# Designing a minibinder against an Arthrobacter VOC family protein

How does a small protein grip a surface made largely of β-strand and crowded with charges of both signs? This site on an Arthrobacter VOC family protein mixes glutamates, arginines and a lysine with few nonpolar side chains. A binder must repay the cost of stripping water from whichever polar groups it covers.

Target sequence: MTSLSAAHIRIARPTRDMDAAIRFWVEGFGMTLEGRKPGETGTLEEIAFIGWPGGNWHLELVLDRQIVPAPSEEDLLVLYLEGPVEEDLLESIQNAGGRRVSARNPYWDEHGVTIIDPDGYVVVLSTRSWS

Starting binder, 76 residues: MNFNDPKVKAALEEAKAKLKAADGNADVTVSFTDKDGDDIDVEGWKRYSEYSKKTKLYFDVEENGRPVPYLVEEDV

Folding the sequences together gives this model.
Amino acid sequence: MTSLSAAHIRIARPTRDMDAAIRFWVEGFGMTLEGRKPGETGTLEEIAFIGWPGGNWHLELVLDRQIVPAPSEEDLLVLYLEGPVEEDLLESIQNAGGRRVSARNPYWDEHGVTIIDPDGYVVVLSTRSWS
Amino acid sequence: MNFNDPKVKAALEEAKAKLKAADGNADVTVSFTDKDGDDIDVEGWKRYSEYSKKTKLYFDVEENGRPVPYLVEEDV
């Protein structure tokens, strides 16, 4: 096993609205806000870190006055749940600003639920396992 | 670390009070030593944003120099 195969993952994304993005991930997904700091250079306003205590991945959200989110339709974050998408989870996500949509690739609808976050990024909650 | 620890809460309140008393932008660190001798640092920032026209307070907690998942952000 190489160190790359066990590496902790950071996914960094711009946001248009830091409060909305934090609400989506923290209240919607139950993640933990691990830090929110002022920007120190140029047009950078804020940086936030959202993750799972002891988990293997986290988000870095950036609010920058000159950088706007520009997701493509195939910029996916896929979470393999190895189980059903619980109704309470879907409710919390949608109450926190997520929008359930039909997937561009219908495969994702056959095996999960597709969510658009407040900045237009796609999150797939897959019922499958990755093994 | 236990985030219900009264020393953490007291350090956060001290950092907040110092930042609120400062004139303009400021940085603060409030430190304490736990019963095991480990250093806990609460770092705070007060920043005015020209874009939002608001002043905000930001806080971070570190244990032995390593950030822990704890954050308080507050408008002033």

Every structure and binding outcome here comes from computation, not from experimental measurement. Each candidate is built on and compared with the reference, the best design up to that point.

## 1. Glu73 to Phe

Glu73 sits in the binder's fourth strand. The model cannot place the starting design reliably on the target, so none of its residues has known partners. The short version for this substitution: likely no change in binding. The placement stays uncertain, and the start remains the reference.

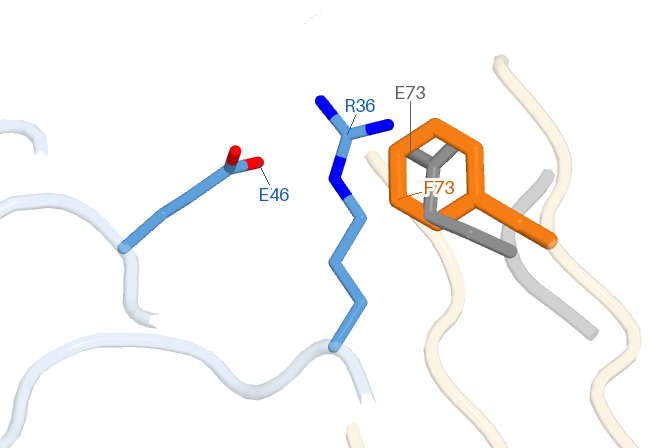
Glu73 to Phe with target Arg36 and Glu46, showing the old side chain in gray, the new one in orange and target residues in blue. Each close-up shows one of several predicted models, with close polar atoms joined by dashes; the discussion ignores those that don't recur across predictions.

## 2. Trp45 to His, Tyr51 to Asp, Leu71 to Phe

These binder residues lie in the second strand, a loop and the fourth strand respectively, all without established contacts. The model suggests that the substitutions leave affinity lower than before, and they are dropped. Two large aromatic side chains give way to smaller polar ones, but no dependable complex emerges to explain the loss.

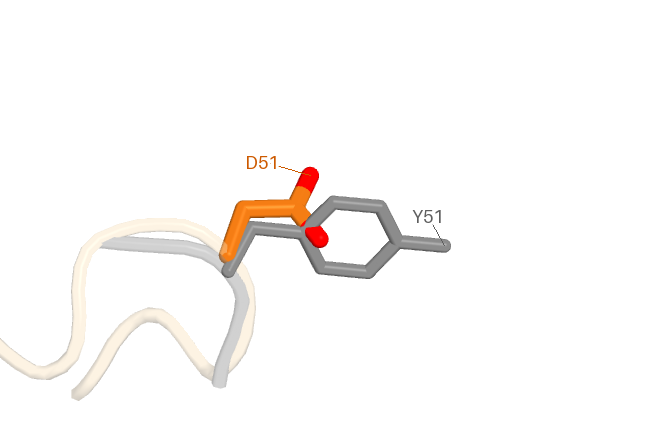
Tyr51 to Asp, with no target residue near enough to draw.

## 3. Lys56 to Phe

Lys56, in the binder's third strand, also has no assignable partner. The binder carrying Phe here is predicted to underperform the reference, and is set aside. Losing the positive charge may matter, though the docking is too uncertain to show how.

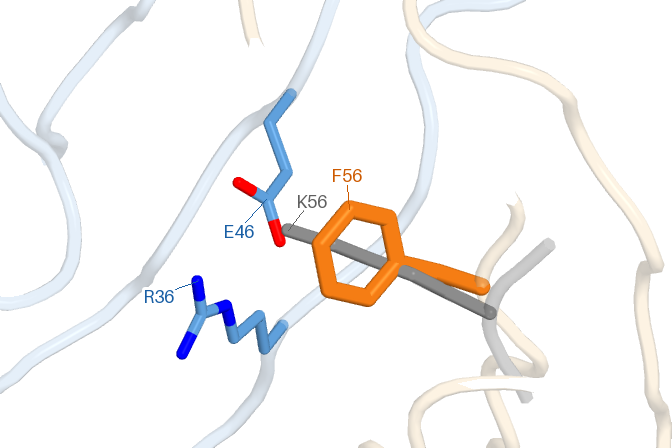
Lys56 to Phe, with target Arg36 and Glu46.

## 4. Leu71 to Phe

This fourth-strand substitution from candidate 2 now appears alone, again with no known contacts to lose. Phe71 versus the reference: about equivalent in predicted binding. The complex remains unresolved and Leu stays. Candidate 2's loss therefore probably involves His45 or Asp51.

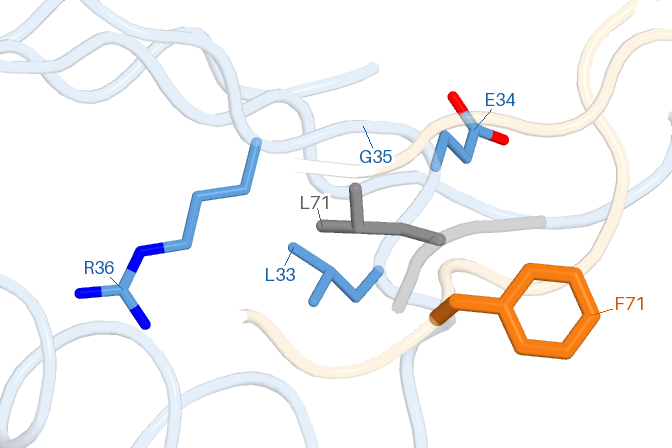
Leu71 to Phe, with target Leu33, Glu34, Gly35 and Arg36.

## 5. Trp45 to Tyr, Asp60 to Asn, Tyr70 to Ala

The substitutions fall in the binder's second, third and fourth strands, where contacts are so far undefined. This variant's engagement with the target likely intensifies, and it becomes the reference.

A defined interface appears. Binder Tyr45 rests against target Pro38, while Asn60 hydrogen-bonds to the backbone of target Arg36 and touches Lys37. Binder Ala70 forms a main-chain hydrogen bond with target Leu33 and nestles against Leu33, Gly35 and Arg36. A small side chain may let the two backbones meet, but the credit belongs to the substitutions as a set.

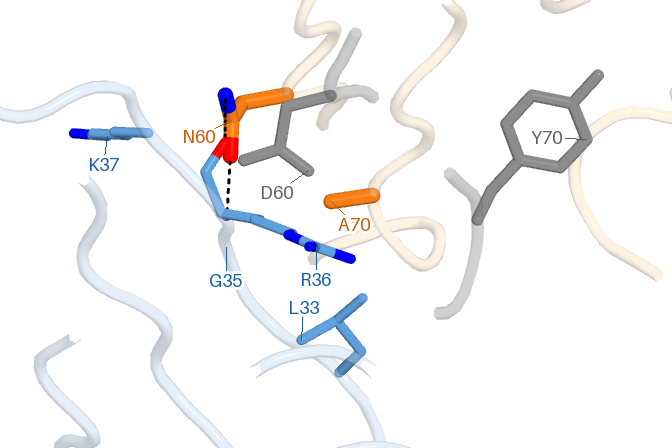
Tyr70 to Ala and Asp60 to Asn, with target Leu33, Gly35, Arg36 and Lys37.

## 6. Lys18 to Ala, Glu63 to Val, Leu71 to Ser

These residues, in the binder's first helix, third strand and fourth strand, make no consistent contact with the target. Carrying the substitutions, the binder is expected to attach more firmly, and all three go forward.

The new residues make no lasting contact either, so the interface does not explain the gain. Ala suits helices and Val suits strands, which may help the binder's own fold.

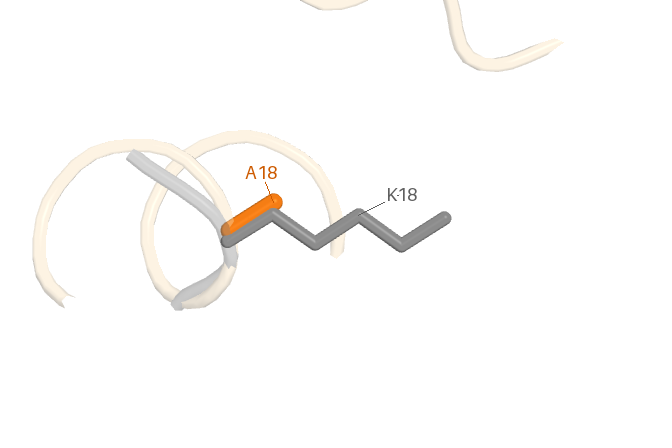
Lys18 to Ala, with no target residue within drawing range.

## 7. Tyr45 to Asn

Binder Tyr45 lies against the ring of target Pro38. The short version for Asn: likely much worse binding, so Tyr stays. The model no longer finds a reliable placement. The short, polar Asn may be unable to cover the proline.

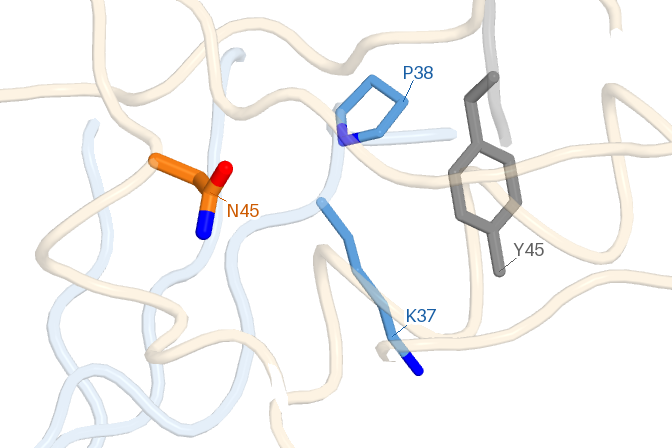
Tyr45 to Asn, with target Lys37 and Pro38.

## 8. Arg47 to Lys, Pro67 to Ala, Ala70 to Met

Arg47, in the binder's second strand, touches target Pro38 and forms a salt bridge with Glu40. In the fourth strand, Pro67 touches target Glu34 and Ala70 bonds to the Leu33 backbone. The model suggests that these substitutions leave affinity far lower than before, and none is kept.

Lys47 still meets Pro38, but trades the salt bridge for a hydrogen bond to the backbone of target Gly39. Ala67 still touches Glu34. Met70 lies along the target strand without the main-chain bond, perhaps holding the backbones apart. Either lost interaction could contribute.

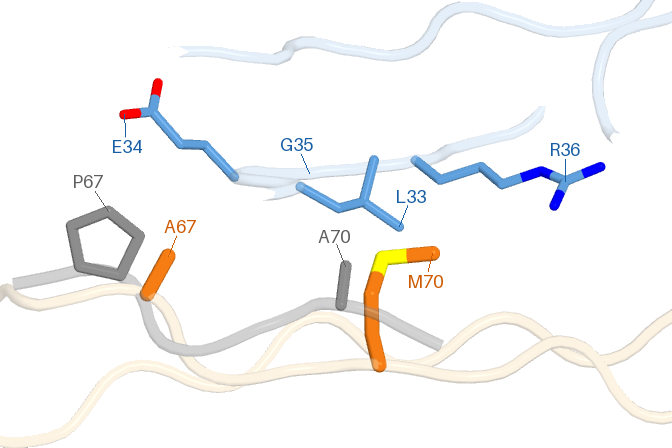
Ala70 to Met and Pro67 to Ala, with target Leu33, Glu34, Gly35 and Arg36.

## 9. Arg47 to Tyr, Lys56 to Arg, Val68 to Ala

Binder Arg47 pairs with target Glu40. Lys56 forms a salt bridge with target Glu46 while sitting near the similarly charged Arg36, and fourth-strand Val68 only grazes target Leu33. This binder is predicted to fall far short of the reference, which stands.

No trustworthy complex remains. Tyr cannot replace the charge at position 47, a plausible cause, but the other substitutions may share responsibility.

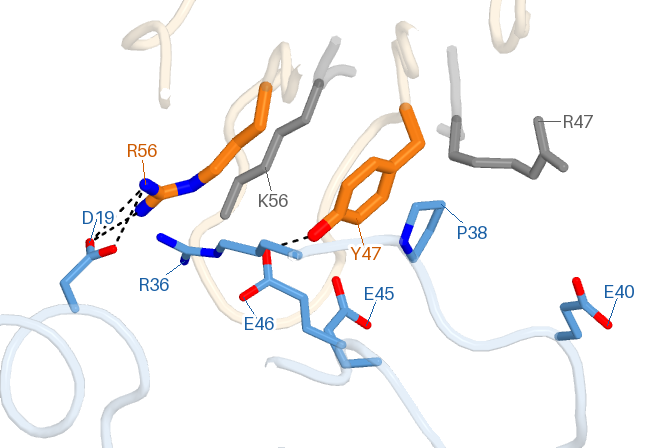
Arg47 to Tyr and Lys56 to Arg, with target residues including Arg36, Pro38, Glu40 and Glu46.

## 10. Tyr45 to Glu

Binder Tyr45, the neighbor of target Pro38, now gives way to an acid. Glu versus the reference: roughly equivalent in modelled affinity, and Tyr is retained.

The new Glu keeps the Pro38 contact, and both it and binder Glu43 form salt bridges with target Lys37. Repulsion from the nearby target Glu40 may offset that benefit. Set beside Asn, this suggests that reach matters more here than an aromatic ring.

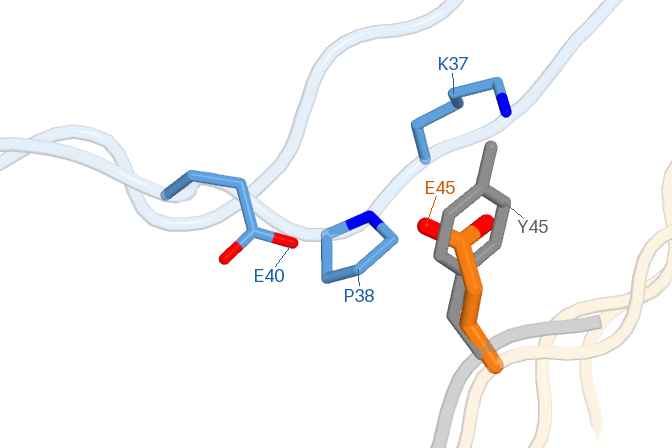
Tyr45 to Glu, with target Lys37, Pro38 and Glu40.

## 11. Asn60 to Asp, Pro69 to Ala, Ala70 to Tyr

Binder Asn60 bonds to the backbone of target Arg36, fourth-strand Pro69 touches target Thr32, and Ala70 bonds to target Leu33. The variant's engagement with the target likely fades sharply, and it is discarded.

Two of candidate 5's substitutions are reversed, and the placement becomes uncertain again. Asp lacks Asn's side-chain hydrogen-bond donor, and Tyr may crowd the target strand. The effect of Ala69 cannot be separated from these.

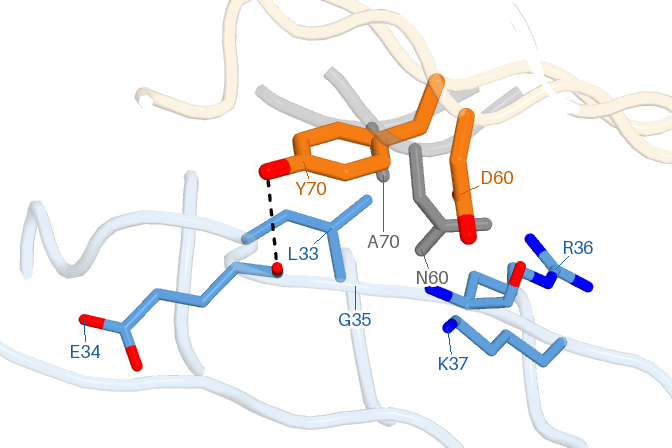
Ala70 to Tyr and Asn60 to Asp, with the target stretch from Leu33 to Lys37.

## 12. Arg47 to Leu

Binder Arg47, which contacts target Pro38 and Glu40, changes alone. Carrying Leu, the binder is expected to attach far less firmly, so Arg stays.

The model loses confidence in the docking. Leu offers nonpolar surface but no charge, which points to the Glu40 salt bridge as an important anchor.

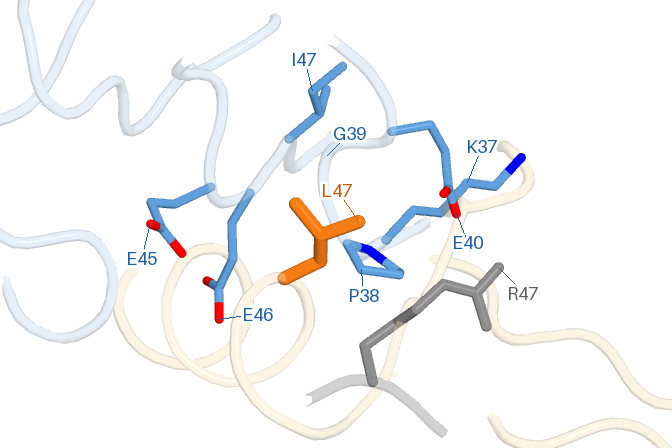
Arg47 to Leu, with target residues including Pro38, Gly39 and Glu40.

## 13. Val72 to Ile

Val72, in the binder's fourth strand, leans on target Arg36. The short version for Ile: likely no change in binding, and Val is retained. Ile makes the same contact, so its extra carbon apparently adds little.

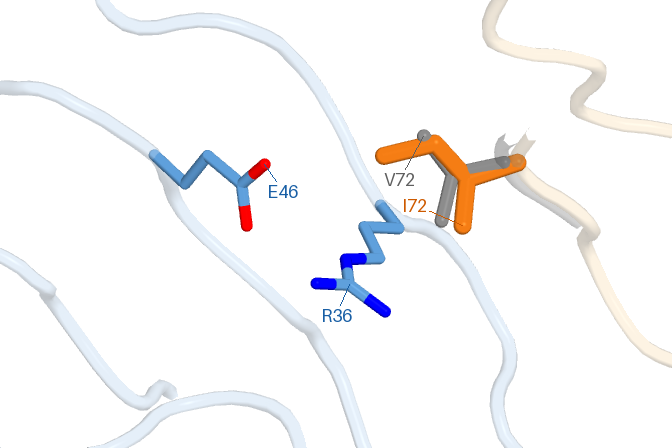
Val72 to Ile, with target Arg36 and Glu46.

## 14. Arg47 to Glu, Pro67 to Leu, Val68 to Arg

Binder Arg47 pairs with target Glu40, Pro67 touches Glu34, and Val68 brushes Leu33. The model suggests that these substitutions leave affinity much lower than before, and the reference holds.

Glu47 keeps the Pro38 contact but loses the salt bridge. Leu67 touches target Glu34 and Phe49, Arg68 only skims the target strand, and binder Glu43 and Tyr45 pick up target Lys37. These additions evidently do not compensate. The charge reversal is a likely cause, given candidate 12, but is not isolated.

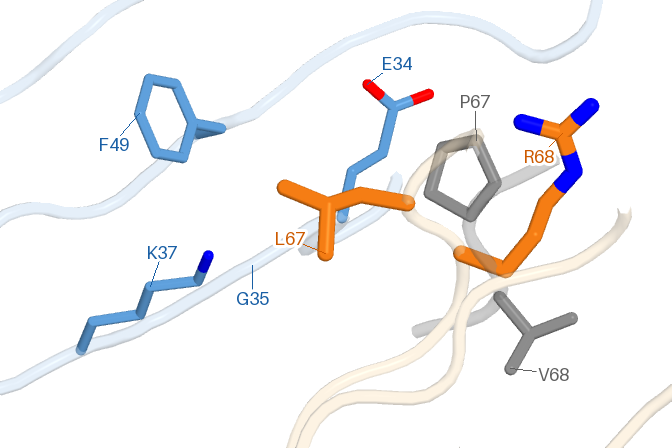
Pro67 to Leu and Val68 to Arg, with target Glu34, Gly35, Lys37 and Phe49.

## 15. Pro69 to Met

Binder Pro69 rests against target Thr32. The binder carrying Met is predicted to outperform the reference, and replaces it.

Met69 and its neighbor Val68 now make main-chain hydrogen bonds with target Glu34. Binder Glu62 gains a salt bridge to target Lys37 and Ala70 touches Arg36, while the Thr32 contact and Pro67's contact with Glu34 disappear. Proline lacks a backbone NH and disrupts strands, so the gain probably comes from better strand pairing more than from the Met side chain.

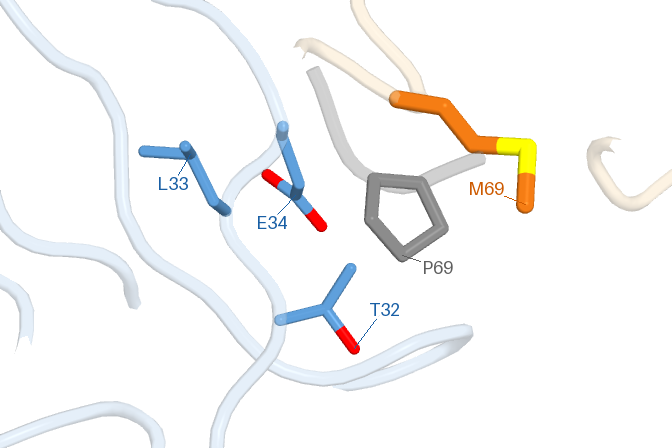
Pro69 to Met, with target Thr32, Leu33 and Glu34.

## 16. Ala70 to Ser

Binder Ala70 bonds to the main chain of target Leu33 and fits against Leu33, Gly35 and Arg36. Ser versus the reference: far weaker in predicted binding, so Ala stays.

Ser70 still touches Leu33 and Gly35 and gains a hydrogen bond to the Arg36 backbone. However, its main-chain bond to Leu33 disappears, as does Val68's to Glu34, while Pro67 touches Glu34 again. The hydroxyl may pull the strand out of alignment, suggesting that small size alone is insufficient.

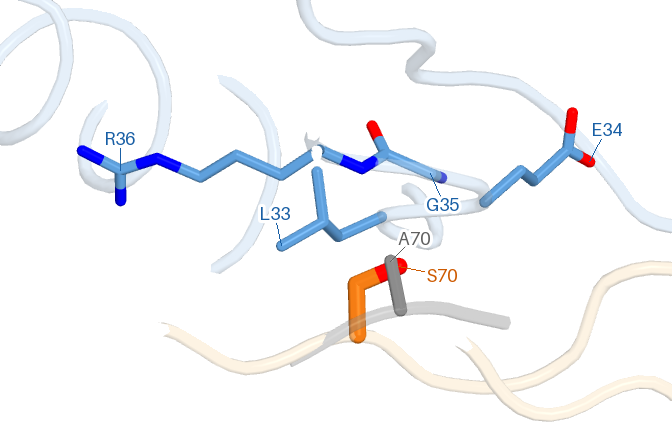
Ala70 to Ser, with target Leu33, Glu34, Gly35 and Arg36.

## The resulting design

The best design overall is candidate 15, which also carries the substitutions of candidates 5 and 6. It has a confidently modelled interface and is predicted to bind far better than the start.

Final sequence: MNFNDPKVKAALEEAKAALKAADGNADVTVSFTDKDGDDIDVEGYKRYSEYSKKTKLYFNVEVNGRPVMASVEEDV

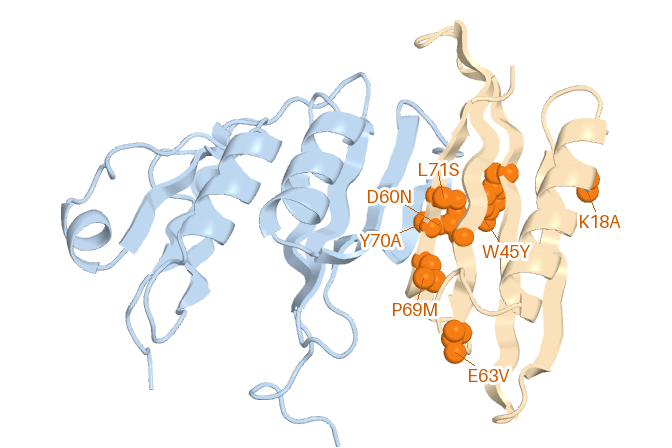
The final complex, with the target pale blue, the binder pale orange and side chains that differ from the start as orange spheres.

## What this target wants

The predictions favor main-chain pairing between binder positions 68 to 70 and target Leu33 and Glu34. Position 69 appears to need a residue that can pair as a strand, such as Met. Position 70 does best with small, nonpolar Ala.

They also favor Arg47 reaching target Glu40, and a side chain at binder position 45 long enough to cover target Pro38, either Tyr or Glu. Val or Ile serves at 72 against target Arg36. Asn60 supplies a bond to the Arg36 backbone, though it is never tested alone.

Other modelled contacts have less certain value. Binder Lys56 and Glu62 pair with target Glu46 and Lys37, and binder Ser49 and Tyr51 hydrogen-bond to target Glu45 and Arg65, respectively. Binder Tyr58 lies across target Arg36 to Pro38 and bonds to Glu46.

The predictions argue against Asn at 45, proline at 69, Ser and probably bulky residues at 70, and giving up Arg47. Extra side-chain contacts do not rescue predicted binding in any candidate that loses the strand pairing or the Glu40 salt bridge.